# Reading the interface of a minibinder for a bacterial amidase

The starting design was a 70-residue, three-helix minibinder that lay with its first helix across the target, a bacterial N-acetylmuramoyl-L-alanine amidase.

Target sequence: MKRAITLIAVHCTATVEGRPFTVESIRSMHKAQGWSDIGYHWLIGINGEVWAGRPEAVQGSHIKGHNRDSIGICYVGGIGRDGKAKDTRTPAQLAALKTLLEMKRAENPAAKIRGHRDMSPDADGDGKVEPHEWLKMCPCFDVVSWCKAQGIDPL

Starting design: MSEDERFLEIILPVAFQYVFAQREASEEYEGSEEERMERAVDVMERLLREEGVPGYSREDLRQMLRNFAQ

Modelled complex:
Amino acid sequence: MKRAITLIAVHCTATVEGRPFTVESIRSMHKAQGWSDIGYHWLIGINGEVWAGRPEAVQGSHIKGHNRDSIGICYVGGIGRDGKAKDTRTPAQLAALKTLLEMKRAENPAAKIRGHRDMSPDADGDGKVEPHEWLKMCPCFDVVSWCKAQGIDPL
Amino acid sequence: MSEDERFLEIILPVAFQYVFAQREASEEYEGSEEERMERAVDVMERLLREEGVPGYSREDLRQMLRNFAQ
Repeated sequence: MKRAITLIAVHCTATVEGRPFTVESIRSMHKAQGWSDIGYHWLIGINGEVWAGRPEAVQGSHIKGHNRDSIGICYVGGIGRDGKAKDTRTPAQLAALKTLLEMKRAENPAAKIRGHRDMSPDADGDGKVEPHEWLKMCPCFDVVSWCKAQGIDPL
Repeated sequence: MSEDERFLEIILPVAFQYVFAQREASEEYEGSEEERMERAVDVMERLLREEGVPGYSREDLRQMLRNFAQ
């Protein structure tokens, strides 16, 4: 049974560049919050691994207000070695994310593709170095612009 | 890399996901805040143990979560 998908949302784990967290690491963190499974549908590891998270047929838990009709894709990274929000995507992650988004676009021709921060109301991005700033910066790159550069229509 | 840097790199993602789950991810949220915090601390302890990083107490980890969530 397929859910009607209107949004493909891109996230990062907010982990330090180079740390090889896995889908099982993140699943454990999410299960600790009382969830039955990892909230993302896909996770991309630092070496370009593409791991399935929660099945796409099941509503995720990754973007309040939009979980019912979205797919969540997350990459491992987002924090530089200086502790600041950073686009830490490795070359393997860039390739894997492109391929995965091309597949999800083909499967969902009308879905918007957005970054987590693109869905937050009035995030001002004031540059504070606090945990809440990391939430405002997720996924630490401009998803819409990047998709266009890859030839992927973000809609 | 120092033990302090390794410690932070291990536990800060758990703290981030704890706040992310509460503020950004879920429509519905079950269980007490205290229970969720204790389970997040359990994850921190397990990851630290797997990496062989000693020298912390559970209360230290709780306080780090409280500070992170402010």

Along helix 1, binder E9 formed salt bridges with target R19 and R81, F16 rested against target T13, A14, W134 and L135, and F20 reached among target H11, Y40, H62 and H116. The following loop ran past target H62, K64 and N67, helix 2 met target S28, A32 and Q33, and helix 3 touched target P131 and W134.

Every structure and binding effect here was computed, not measured. Each variant was built on the current lead, and its substitutions were kept only if it ranked higher.

## 1. Y29V and F68H

According to the structural model, Y29V with F68H increased binding. In helix 3, histidine kept phenylalanine's contact with target P131 but gave up W134, while the smaller loop residue V29 only grazed target Q33. Helix 1 gained packing against target P131, H132 and L135, so it may have settled better. Neither substitution was isolated, and both entered the current lead.

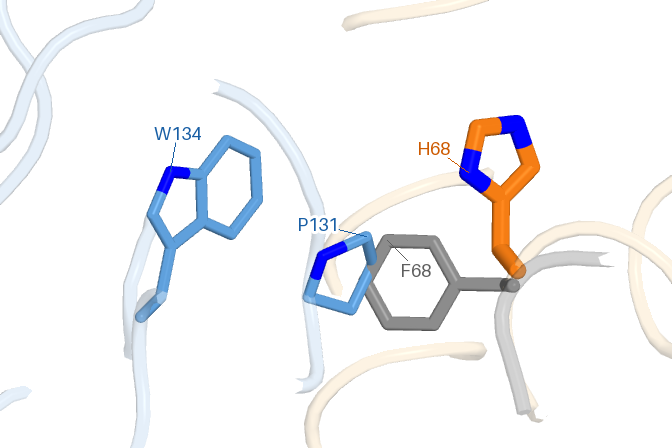
F68H beside target P131 and W134, with the old side chain gray, the new one orange and target residues blue. These views use one predicted model apiece and draw its polar contacts as dashes; the text follows the consensus of the predictions, so the two can differ.

## 2. L12I and V29Q

After L12I and V29Q, the binder showed a large loss in predicted affinity. L12 in helix 1 had rested on target W134, and V29 had brushed target Q33. The variant could not be placed reliably, leaving the cause unclear.

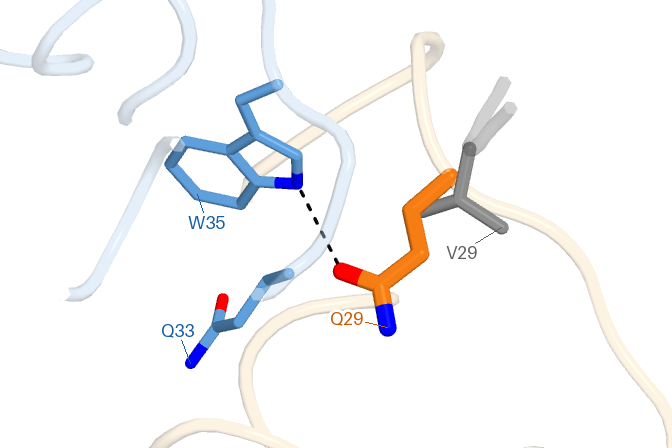
V29Q with target Q33 and W35.

## 3. L12F and F16N

Consider L12F with F16N: modelled affinity was sharply lowered. Binder position 12 lost its hold on target W134. Asparagine at 16 hydrogen-bonded to that tryptophan but abandoned target T13, P131 and L135, suggesting that a small amide could not replace a broad aromatic face.

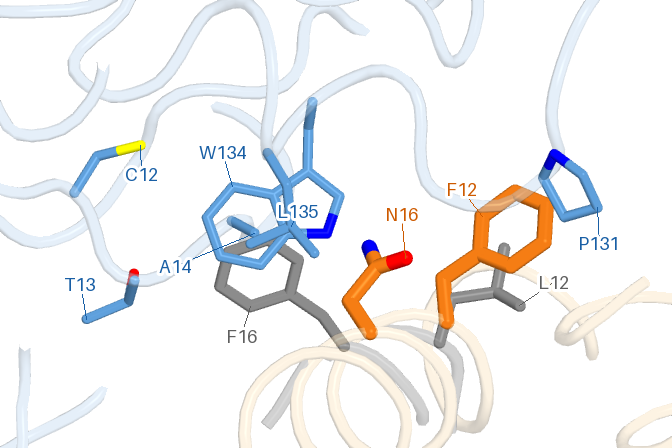
F16N and L12F among target T13, A14, P131, W134 and L135.

## 4. E27M and R39K

Under E27M and R39K, predicted affinity fell steeply. Loop residue E27 had lain against target K64, while R39 in helix 2 had hydrogen-bonded to the backbone of target A32. Methionine removed a charge and lysine shortened the donor's reach, but no dependable bound structure emerged to show which mattered.

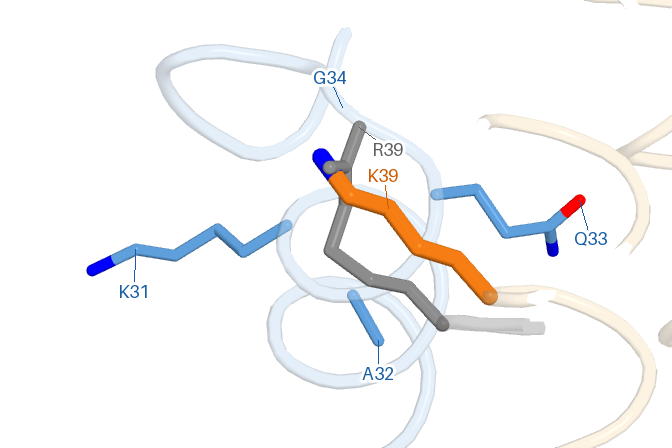
R39K beside target K31, A32, Q33 and G34.

## 5. E9R and A25L

E9R with A25L was predicted to be strongly affinity-reducing. E9 had paired with target arginines, and loop residue A25 had nestled against target W35 and H62. Charge repulsion and crowding were plausible causes, although the variant's position was too uncertain to confirm either.

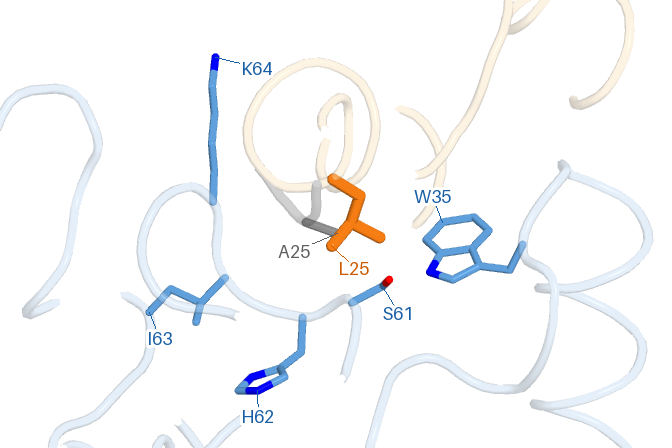
A25L with target W35, S61, H62, I63 and K64.

## 6. A15L and Y18N

According to the model, A15L with Y18N greatly decreased binding. In helix 1, leucine lost alanine's contact with target P131, whereas asparagine still met target Q33. Binder V14 and Q17 both left target M29, perhaps because the altered side chains unseated the helix.

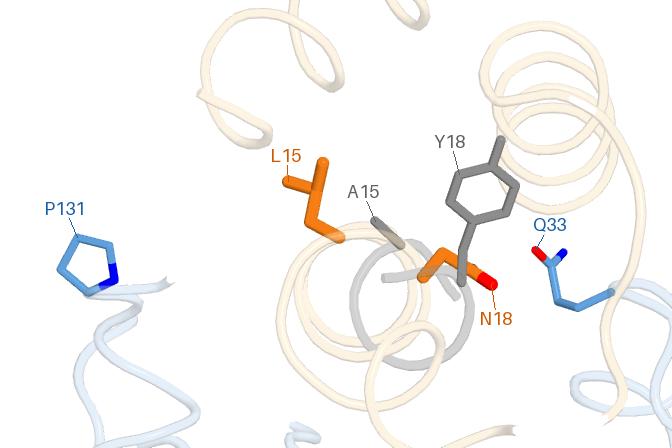
Y18N and A15L with target Q33 and P131.

## 7. F20A and R46E

After F20A and R46E, computed affinity was far below that of the current lead. Alanine withdrew from target H11, Y40, H62 and H116, and glutamate in helix 2 lost arginine's hydrogen bond to target S28. Vacating the pocket with nothing in return probably contributed.

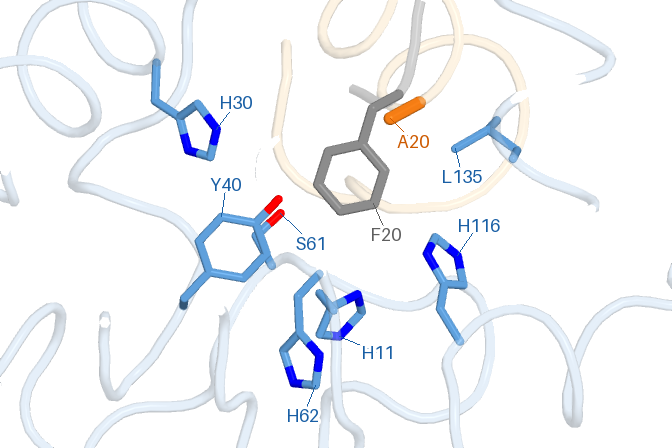
F20A among target H11, Y40, H62, H116 and L135.

## 8. M1Q and V43M

Consider M1Q with V43M: predicted affinity was lowered. The binder's first residue lost only faint contacts with target R19 and R81. In helix 2, valine had fitted against target S28 and M29, but methionine kept only M29, perhaps being too long for that space.

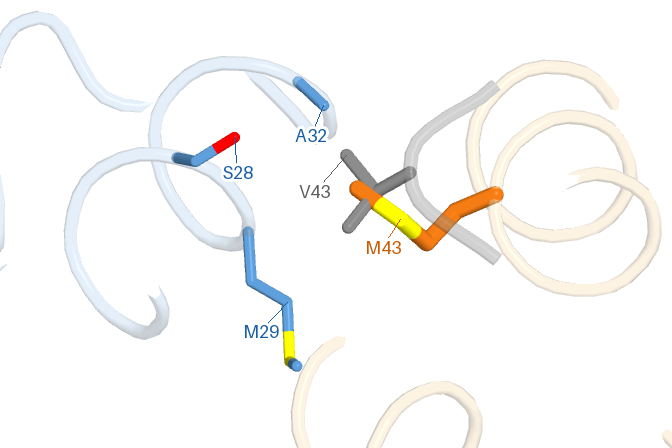
V43M beside target S28, M29 and A32.

## 9. R23K and V43A

Under R23K and V43A, modelled affinity moved far downward. Lysine in helix 1, like arginine, only skimmed the target. Alanine lost valine's packing against target S28 and M29 and scarcely reached A32, which likely left helix 2 less well supported.

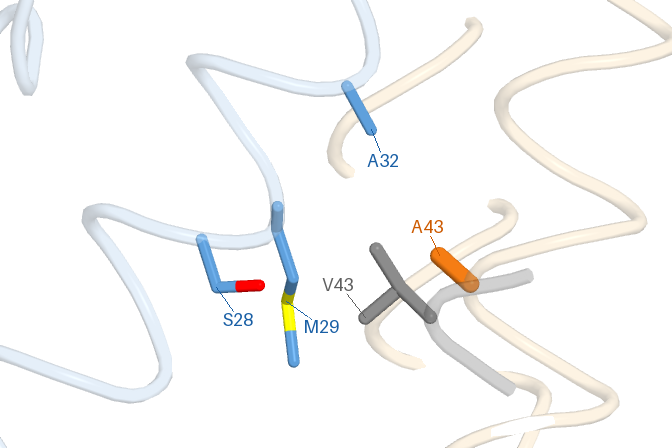
V43A beside target S28, M29 and A32.

## 10. L12F and Q17W

L12F with Q17W was computed to be affinity-reducing. F12 spread beyond target W134 onto I79, V129, E130 and P131. Tryptophan in helix 1 leaned on target H30, Q33 and W35 but lacked glutamine's hydrogen bond to H30. Binder F16, V19 and F20 each lost some packing, so the larger rings may have displaced their neighbours.

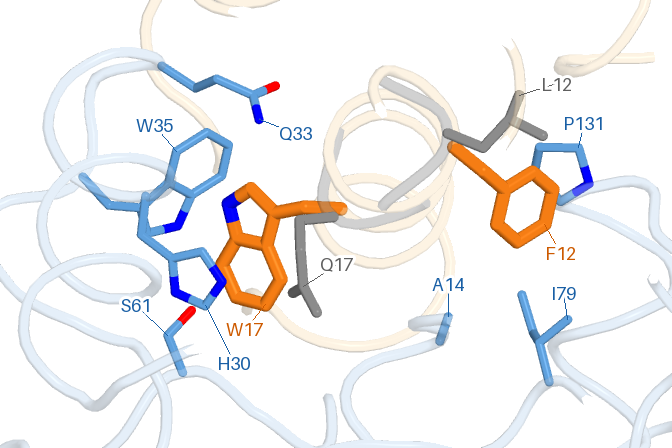
Q17W and L12F with target H30, Q33, W35, I79 and P131.

## 11. S26A and V43I

In the model, S26A with V43I greatly decreased binding. Loop position 26 lost its hydroxyl and its light target contacts, while position 43 moved from target S28 and M29 to A32 and Q33. Helix 1 also shed some packing, suggesting that these small changes altered how the binder sat.

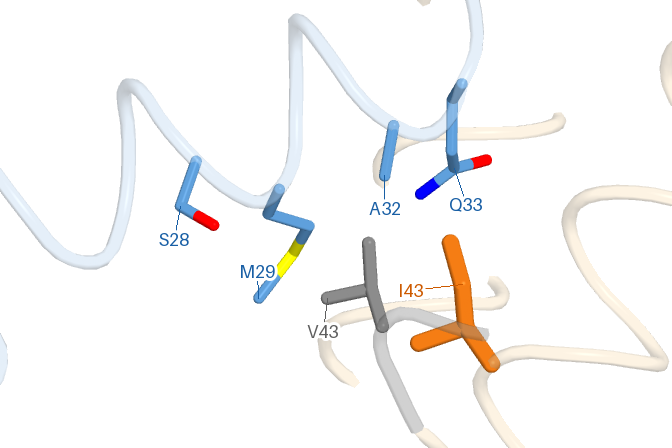
V43I with target S28, M29, A32 and Q33.

## 12. E27Y and D60E

After E27Y and D60E, the binder showed a large drop in expected affinity. Tyrosine left target K64 for Q59, G60, S61 and N67, forming new hydrogen bonds; position 60 in helix 3 had no lasting contact either way. Helix 1 lost contacts with target T13, M29 and W134, which may have outweighed the loop's gains.

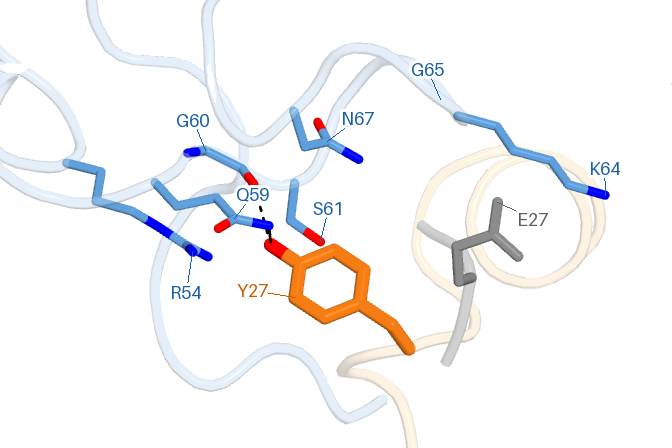
E27Y among target Q59, G60, S61, K64 and N67.

## 13. P13T and R39H

Consider P13T with R39H: computed affinity was much lower. Threonine in helix 1 kept target F21 but exchanged T15 for M29. Histidine still touched target A32, without arginine's hydrogen bond to its backbone. Either reshaping the helix or shortening that donor could have been responsible.

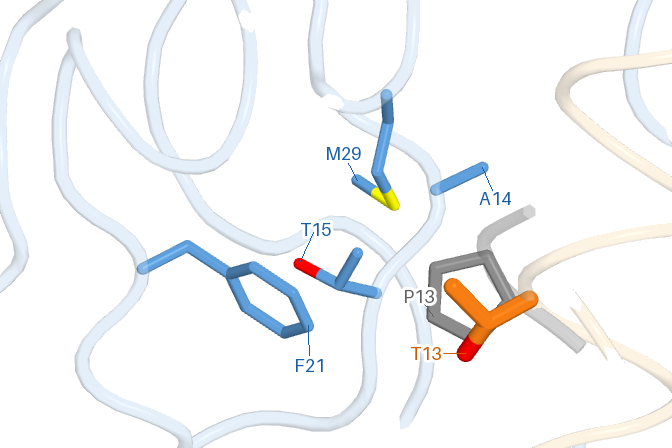
P13T with target A14, T15, F21 and M29.

## 14. F20E and R23E

Under F20E and R23E, predicted affinity moved upward. The binder shifted, and E20 traded phenylalanine's packing for hydrogen bonds to target H30 and Y40, plus contact with W35. E23 settled against target L135, which arginine had only grazed, and binder V14 and Q17 gained hydrogen bonds to target Q33.

A pocket lined with histidine and tyrosine offers hydrogen-bond donors, which plausibly suited a carboxylate. The charge reversal at 23 might also have helped, so the credit belonged to the pair. Both joined the current lead.

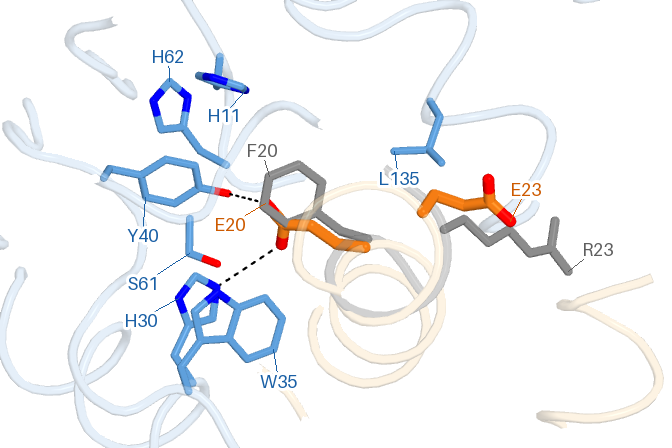
F20E and R23E with target H30, W35, Y40, H62 and L135.

## 15. F16N and E30T

F16N with E30T was modelled as affinity-reducing. Asparagine kept target A14 and W134 but lost T13, and binder E20 lost its hydrogen bond to target H30. Loop position 30 had no stable target contact before or after, making the missing ring the likelier cause.

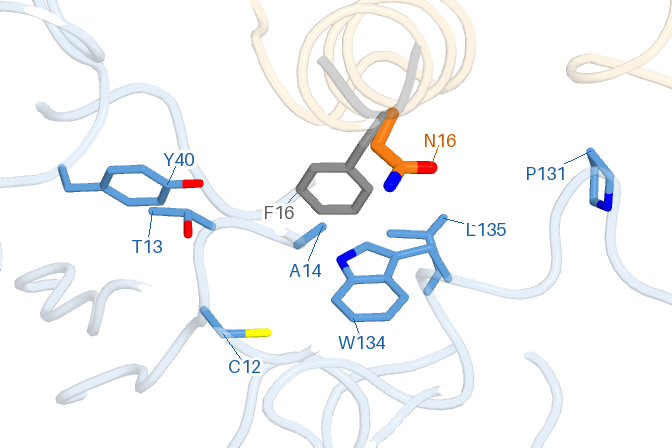
F16N among target T13, A14, Y40 and W134.

## 16. P13G and F16N

According to the model, P13G with F16N decreased binding. Glycine only brushed target T15, where proline had packed, and N16 hydrogen-bonded to target A14 and W134 but left T13. The binder shifted, and V14 and Q17 lost their hydrogen bonds to target Q33. The new polar contacts apparently did not repay the lost packing and added flexibility.

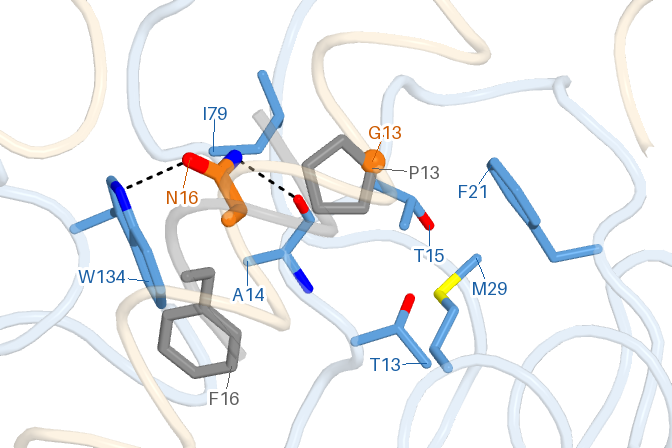
F16N and P13G with target T13, A14, T15 and W134.

## The final design and what the target wanted

The best design was variant 14, carrying F20E, R23E, Y29V and F68H. It was predicted to bind far better than the start, with a confidently modelled interface.

Final design: MSEDERFLEIILPVAFQYVEAQEEASEEVEGSEEERMERAVDVMERLLREEGVPGYSREDLRQMLRNHAQ

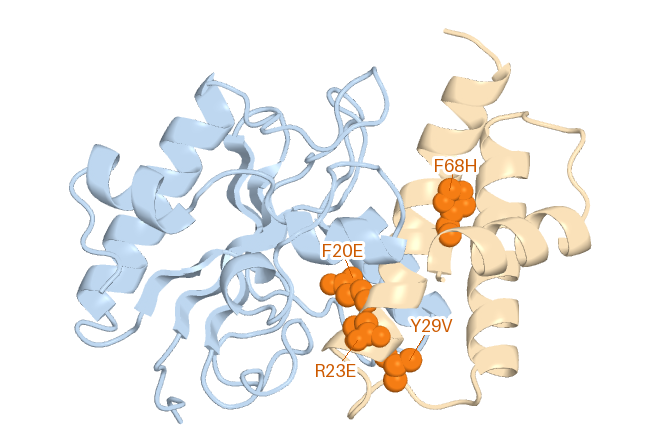
The final complex, with the target pale blue, the binder pale orange and side chains that differ from the start as orange spheres.

The predictions favored an interface carried by helix 1: an acid at 9 facing target R19, proline at 13 against target T15, an aromatic ring at 16 beside target T13, A14 and W134, and glutamine at 17 near target H30 and Q33. They preferred glutamates together at 20 and 23, the former hydrogen-bonding to target H30 and Y40.

Around that core, binder E24 bonded to target H116, E28 paired with target R54, V29 rested on target G34 and W35, and H68 met target P131. On helix 2, the predictions favored arginine at 39, long enough to reach the target backbone, and valine at 43 over smaller or larger side chains.

Because substitutions came in pairs, these positional preferences remained inferences. The predictions argued against shrinking 16 to asparagine, emptying the pocket at 20, reversing the charge at 9, and adding bulky rings whose new contacts came at the expense of existing helix 1 packing.